# Minibinder swaps against an acyl carrier protein

The target was an acyl carrier protein from Gammaproteobacteria.

Target sequence: MCGKLGASEVDTIKNMMTMTVYFVLADIFDLDVMDIKPSFDLEKDLHITNDHKALLSGAVMDMFNGCELDFSTMHKVQDVIEQIVIVEPIHSSVH

Starting binder sequence: MAARLLRRSRRLYIRLLLLKFRRLIRQIFSGKLFSLSAKEIKEAIKDIFKDAKEIVAEYPDVSEEEKKSLDRLERMFLAALDEDQ

A model of the two together, with the target as the first chain:
């Protein structure tokens, strides 16, 4: 509102959201959060199924303010993070 | 039966954490937390983990390894947030 969301706050929020994505993945794939790496391949390492995609889509939409995932462009956990963790300074979010 | 509750308690605190993080994230997107400093956001996250630990402590079948795992998870999460040291 008053443009107080600075670079430090943006980074903190992004880091929080990133860690929360790891918690969502750990819950859905029944993994230890500490084992999840951004380099993990969704097919080879996580063995993602259509059921996982449905659960992940629902959780992400509910958790991250209506965020919709495009699985056709995703190969790794890093790609999931990049589609979800989008935080801009208040003044730059007009568009 | 107790073993099933113990495994559910491990999943329970992950889902409890997710519910609390969901509330925090919604507040951020609504603009309520735009006036909060990075330090205040970190304190809110510490409070979320404090609540989770108190709930876990109420379950008599939770192992010490699970309690340590939650402590390690909290440290990892807070370390990921701490840019300033």
């Amino acid at each position: 509102m008053c443009g107080k969301l600075g670079a430090s706050e943006v980074d903190t929020i992004k880091n929080m959201m990133t860690m929360t994505v790891y918690f969502v993945l750990a819950d859905i794939f029944d993994l230890d959060v500490m084992d999840i790496k951004p380099s993990f391949d969704l097919e080879k390492d996580l063995h993602i199924t259509n059921d996982h995609k449905a659960l992940l889509s629902g959780a992400v939409m509910d958790m991250f303010n209506g965020c919709e995932l495009d699985f056709s462009t995703m190969h790794k956990v890093q790609d999931v993070i990049e589609q979800i963790v989008i935080v801009e300074p208040i003044h730059s979010s007009v568009h | 039966m107790a073993a099933r509750l113990l495994r559910r308690s491990r999943r329970l605190y992950i889902r409890l954490l997710l519910l609390k993080f969901r509330r925090l994230i919604r507040q951020i997107f609504s603009g309520k937390l735009f006036s909060l400093s990075a330090k205040e956001i970190k304190e809110a996250i510490k409070d979320i983990f404090k609540d989770a630990k108190e709930i876990v402590a109420e379950y008599p079948d939770v192992s010490e390894e699970e309690k340590k795992s939650l402590d390690r998870l909290e440290r990892m999460f807070l370390a990921a947030l701490d840019e300033d040291q």

All structures and binding effects described here came from computation, and none was measured.

## 1. G31K

The swap G31K gave a better predicted binder and was carried forward into the parent sequence. Neither glycine nor lysine at this binder loop position made a steady contact with the target. The gains appeared at the binder's C-terminus, where the E83 backbone hydrogen-bonded to target N15 and Q85 settled against target D11 and K14. Any benefit was probably indirect, since no local contact explained it.

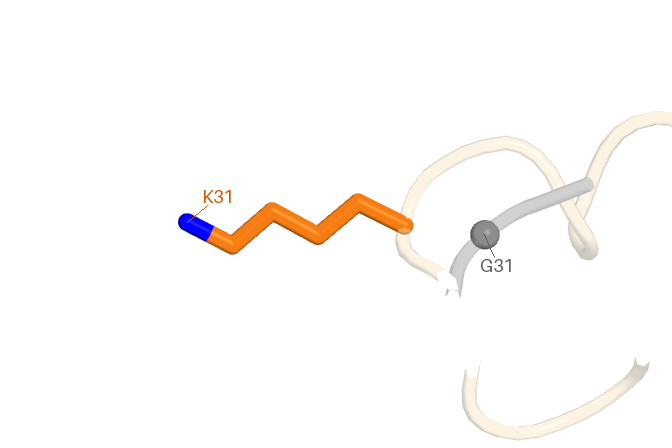
G31K, with no target residue near enough to draw; close-ups show the old side chain in gray, the new one in orange and target residues in blue. The close-ups each come from a single predicted structure, whose polar contacts are dashed; the text counts only contacts that most of the models share.

## 2. F21R and R26K

With F21R and R26K, the candidate came out far behind in the prediction and was dropped. No reliable bound arrangement emerged. In the parent sequence, both positions lay on binder helix 2: F21 rested on target T20 and F23, while R26 formed a salt bridge and a backbone-directed hydrogen bond with target D62. Placing a charge in the nonpolar F21 site seemed the likelier problem, although neither swap was tested alone.

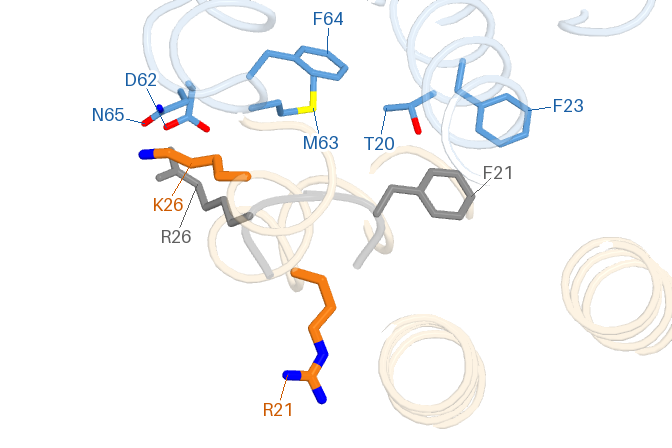
F21R and R26K, with target T20, F23 and D62 among the residues drawn.

## 3. L17Y and L73M

Together, L17Y and L73M were predicted to weaken binding greatly, and neither was kept. The binder's leucines had met target F23 from helices 2 and 4, with L73 also touching target V33. The candidate could not be placed with confidence, so its new contacts were unknown. A bulky, partly polar tyrosine or a flexible methionine may have disturbed the fit around that aromatic ring.

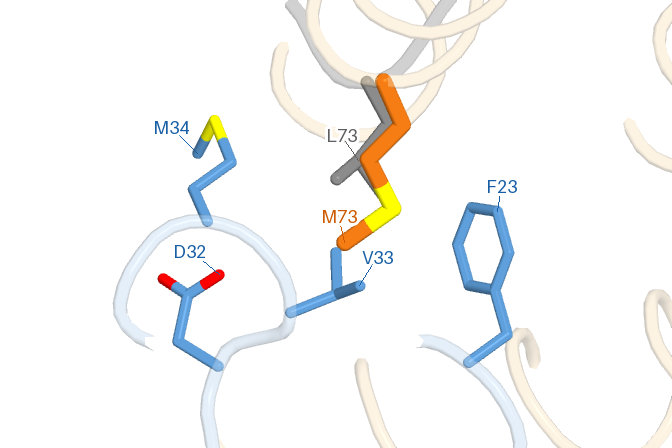
L73M beside target F23, D32, V33 and M34.

## 4. L17M and E83D

The candidate carrying L17M and E83D was a much poorer predicted binder and was discarded. It too lacked a dependable pose. Binder L17 had lain against target F23, and E83 had bonded to target N15 through its backbone, which aspartate could in principle also do. With both L17 replacements faring badly, leucine's compact, branched shape may have mattered, though each came with a second swap.

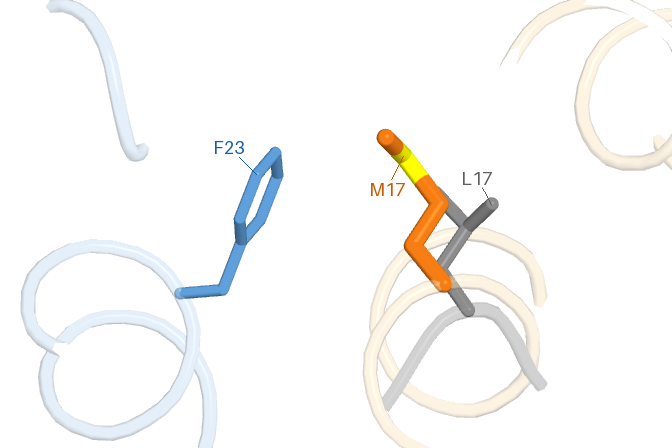
L17M next to target F23.

## 5. I25M and L81T

After I25M and L81T, the modelled interaction got much weaker, and the parent sequence stood. On binder helix 2, M25 kept target M16 and F64 and reached M17, but gave up T20 and M63. On helix 4, the smaller, polar T81 stayed with target T12 and lost leucine's packing against N15 and M16. Binder F21 also came away from target T20 and F23. This suggested a loosened hydrophobic center, for which either swap could have been responsible.

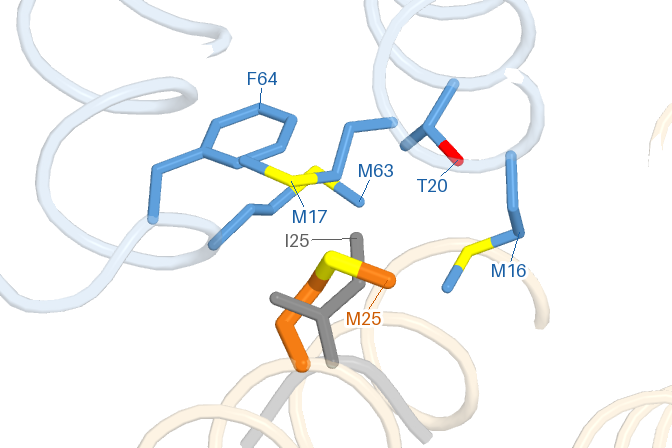
I25M among target M16, M17, T20, M63 and F64.

## 6. I14R

On its own, I14R put the candidate far behind in the prediction, and it was not retained. Isoleucine on binder helix 2 had covered target F23 and D27. Arginine left both and hydrogen-bonded to the backbone of target L31, while binder F21 lost target T20 and I25 lost target M63. In this pose, the new polar contact apparently did not make up for the missing packing.

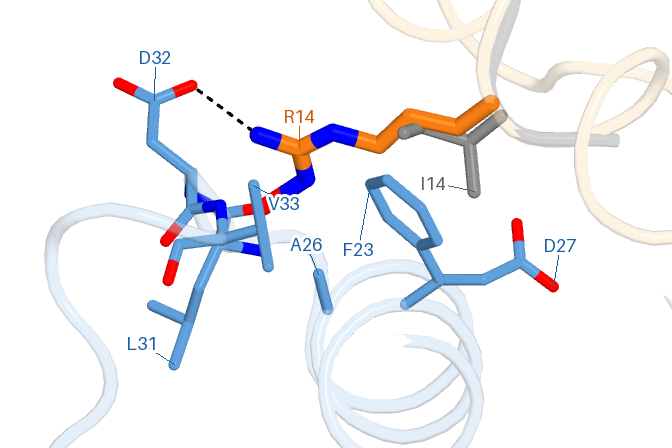
I14R near target F23, D27 and L31.

## 7. R15Q and F21W

Combining R15Q with F21W produced a far poorer predicted binder, which was set aside. The model found no convincing way to dock it. Neutral glutamine could not reproduce the salt bridge from binder R15 to target D27, and tryptophan may have been too large for the site F21 occupied against target T20 and F23. The two effects could not be separated.

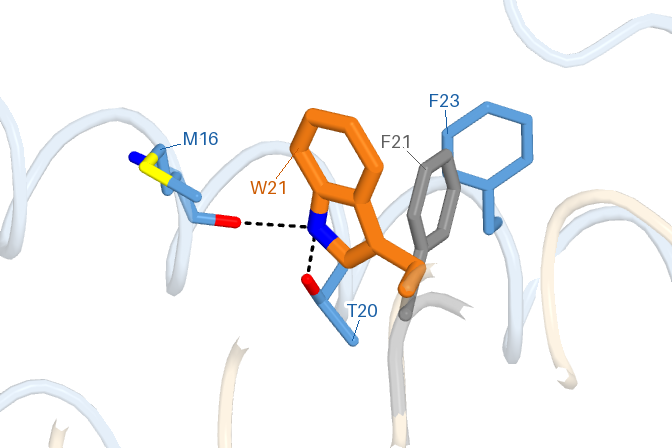
F21W with target M16, T20 and F23.

## 8. F29I and D84Y

The pair F29I and D84Y was predicted to weaken binding sharply and went no further. Binder F29, on helix 2, had reached target M17, whereas the shorter isoleucine held no steady contact. Y84 removed the like-charge pairing of binder D84 with target D11 but formed nothing lasting in its place. Binder L18, F21 and I25 also shed contacts. Lost aromatic reach at position 29 was a plausible cause, though unproven.

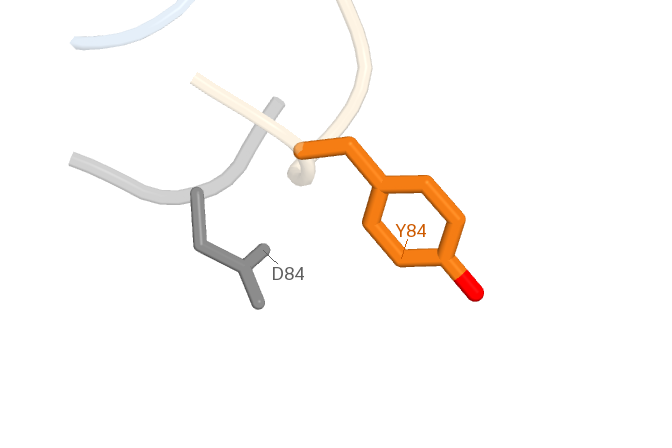
D84Y, with the old binder laid onto the new pose and no target residue close enough to draw.

## 9. F29Y and S69H

With F29Y and S69H, the modelled interaction got stronger, and both swaps joined G31K in the parent sequence. Binder Y29 kept target M17 and added the loop residues F64 and N65. On helix 4, where serine had made no steady contact, H69 lay against target D32 and hydrogen-bonded to it. Binder R26 lost its salt bridge to target D62, and A38 left target E9. Rings with polar groups seemed to suit these partly polar edges of the site, but neither swap could be credited individually.

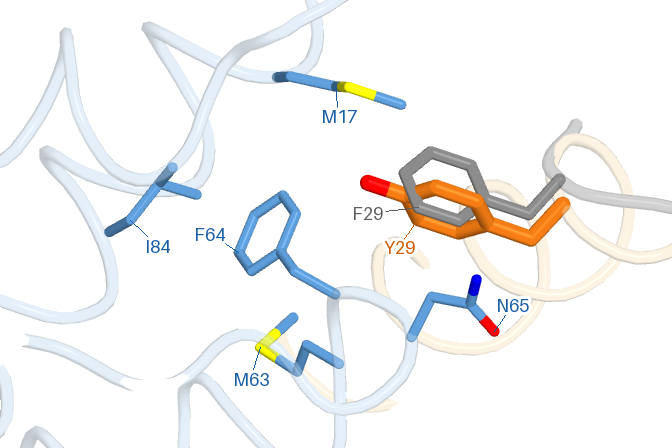
F29Y with target M17, F64 and N65 among its neighbors.

## 10. F34H

F34H left predicted binding about the same and was not adopted. In a binder loop, phenylalanine had touched target G3, while histidine had no steady partner. That peripheral contact evidently contributed little.

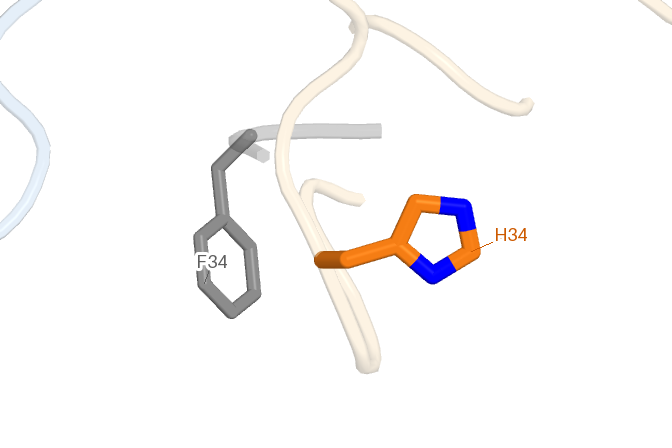
F34H, shown with the old binder overlaid on the new pose and no target residue within drawing range.

## 11. L24F and I41V

The candidate with L24F and I41V came out level in the prediction, so the parent sequence was unchanged. Binder F24 leaned on target M16 as leucine had. On helix 3, V41 kept target T12 and exchanged I13 for M16. Both positions stayed hydrophobic and appeared to allow some variation in size.

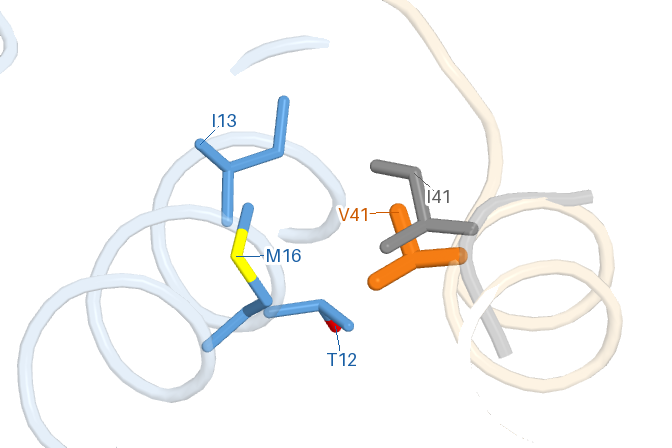
I41V against target T12, I13 and M16.

## 12. Q27E

Q27E made no appreciable difference to the modelled interaction and was left out. Although it sat on binder helix 2, neither side chain engaged the target steadily, which probably explained why an added negative charge was tolerated beside an acidic surface.

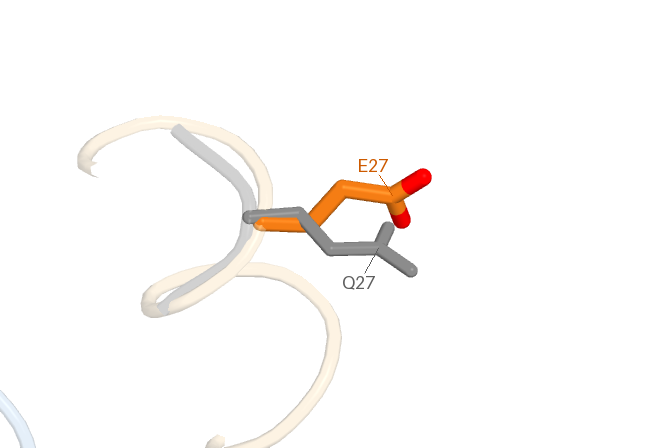
Q27E, with no target residue near enough to be shown.

## 13. I14R and L24F

Paired with L24F, I14R gave about as good a predicted binder as the parent sequence, and neither swap was taken up. Binder R14 again left target F23 and bonded to the L31 backbone, but this time it also lay along A26 and D27 and formed salt bridges with D27 and D30. Binder F24 stayed on target M16. The salt bridges may have offset the lost packing, unlike in candidate 6. Because the parent sequence had also changed since then, the difference could not be assigned to L24F.

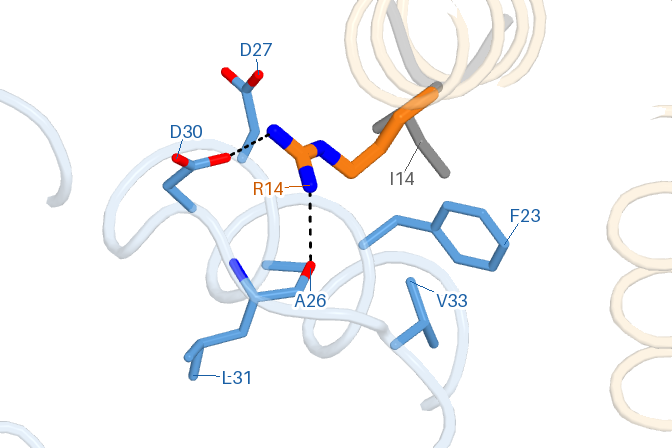
I14R among target F23, A26, D27, D30 and L31.

## 14. F34M and F77Y

Predicted binding held roughly steady with F34M and F77Y, and the candidate was not carried forward. Binder M34 touched target I90 in place of G3. On helix 4, Y77 preserved phenylalanine's packing against target M16, M19 and F23, and added hydrogen bonds to T20 and the M16 backbone. Those bonds may only have repaid the cost of taking the hydroxyl out of water.

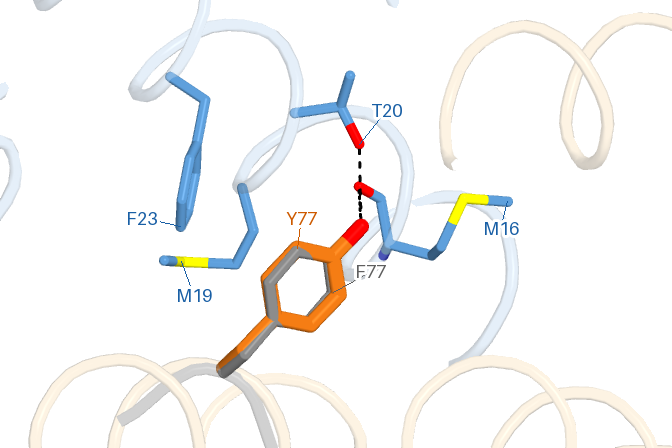
F77Y surrounded by target M16, M19, T20 and F23.

## 15. L18V and L81A

L18V with L81A came out far behind in the prediction, and both were discarded. On binder helix 2, V18 still met target F23 and V24 but no longer reached D27. A81 only grazed target T12, where leucine had covered N15 and M16, and nearby binder E83 and Q85 lost contacts too. As in candidate 5, shrinking L81 accompanied a large predicted loss. Its bulk therefore seemed useful, although V18 could have contributed.

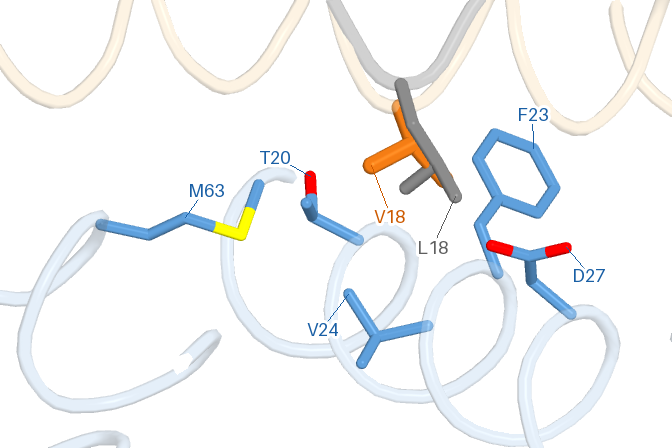
L18V with target F23, V24 and D27 among the residues shown.

## 16. I41V and L73W

With I41V and L73W, the modelled interaction was essentially unchanged, and the parent sequence stayed. Binder V41 again sat on target T12 and M16. W73 retained target F23, V33 and M34 and hydrogen-bonded to D32, but binder H69 and R10 both let go of D32, with R10 moving to target D30 and L31. The candidate appeared to have traded contacts without a net gain.

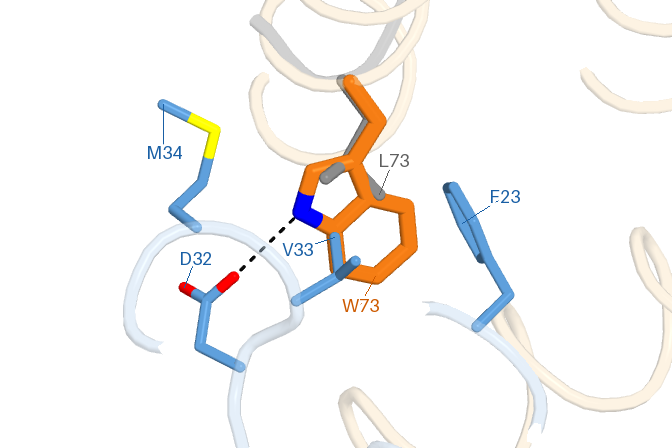
L73W near target F23, D32, V33 and M34.

## What this target wants from a binder

The best design was candidate 9, carrying G31K, F29Y and S69H. It was a far better predicted binder than the starting sequence, with a confidently modelled interface.

Final binder sequence: MAARLLRRSRRLYIRLLLLKFRRLIRQIYSKKLFSLSAKEIKEAIKDIFKDAKEIVAEYPDVSEEEKKHLDRLERMFLAALDEDQ

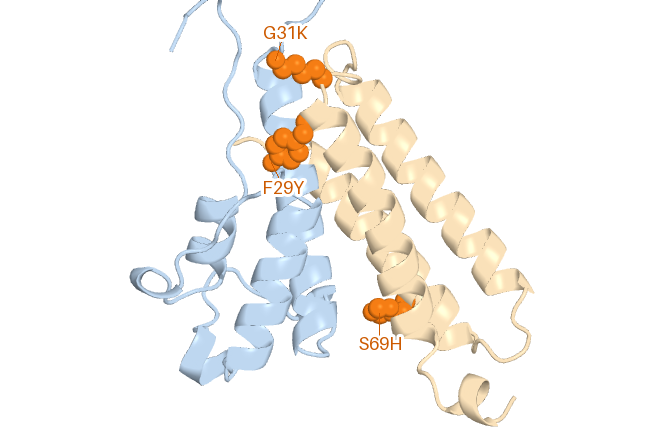
The whole final complex, with the target in pale blue, the binder in pale orange and side chains that differ from the start as orange spheres.

The predictions favored close hydrophobic coverage of target M16, M19, T20 and F23, supplied mainly by binder helices 2 and 4. The preferred side chains were leucine at binder positions 17, 18 and 81, isoleucine at 14 and 25, phenylalanine at 21, and an aromatic ring at 77. Most of this evidence came from paired swaps, so it described the patch more firmly than any single position.

Around that center, the favored design matched the target's acidic residues with binder R10 at D32, R11 at D30, R15 at D27, and R22 and R26 at D62. Binder Y29, reaching target M17, F64 and N65, and H69, bonding to target D32, helped as a pair. K31 helped without steady contact. Binder positions 24, 27, 34 and 41 tolerated the swaps tried, and 73 accepted tryptophan.

The predictions argued against shortening L18, F29 or L81, replacing L17 or I25, and making position 21 charged or bulkier. Arginine at 14 was risky, breaking even only in a candidate where it formed salt bridges. Extra hydrogen bonds brought no predicted gain by themselves, so preserving the central packing came first.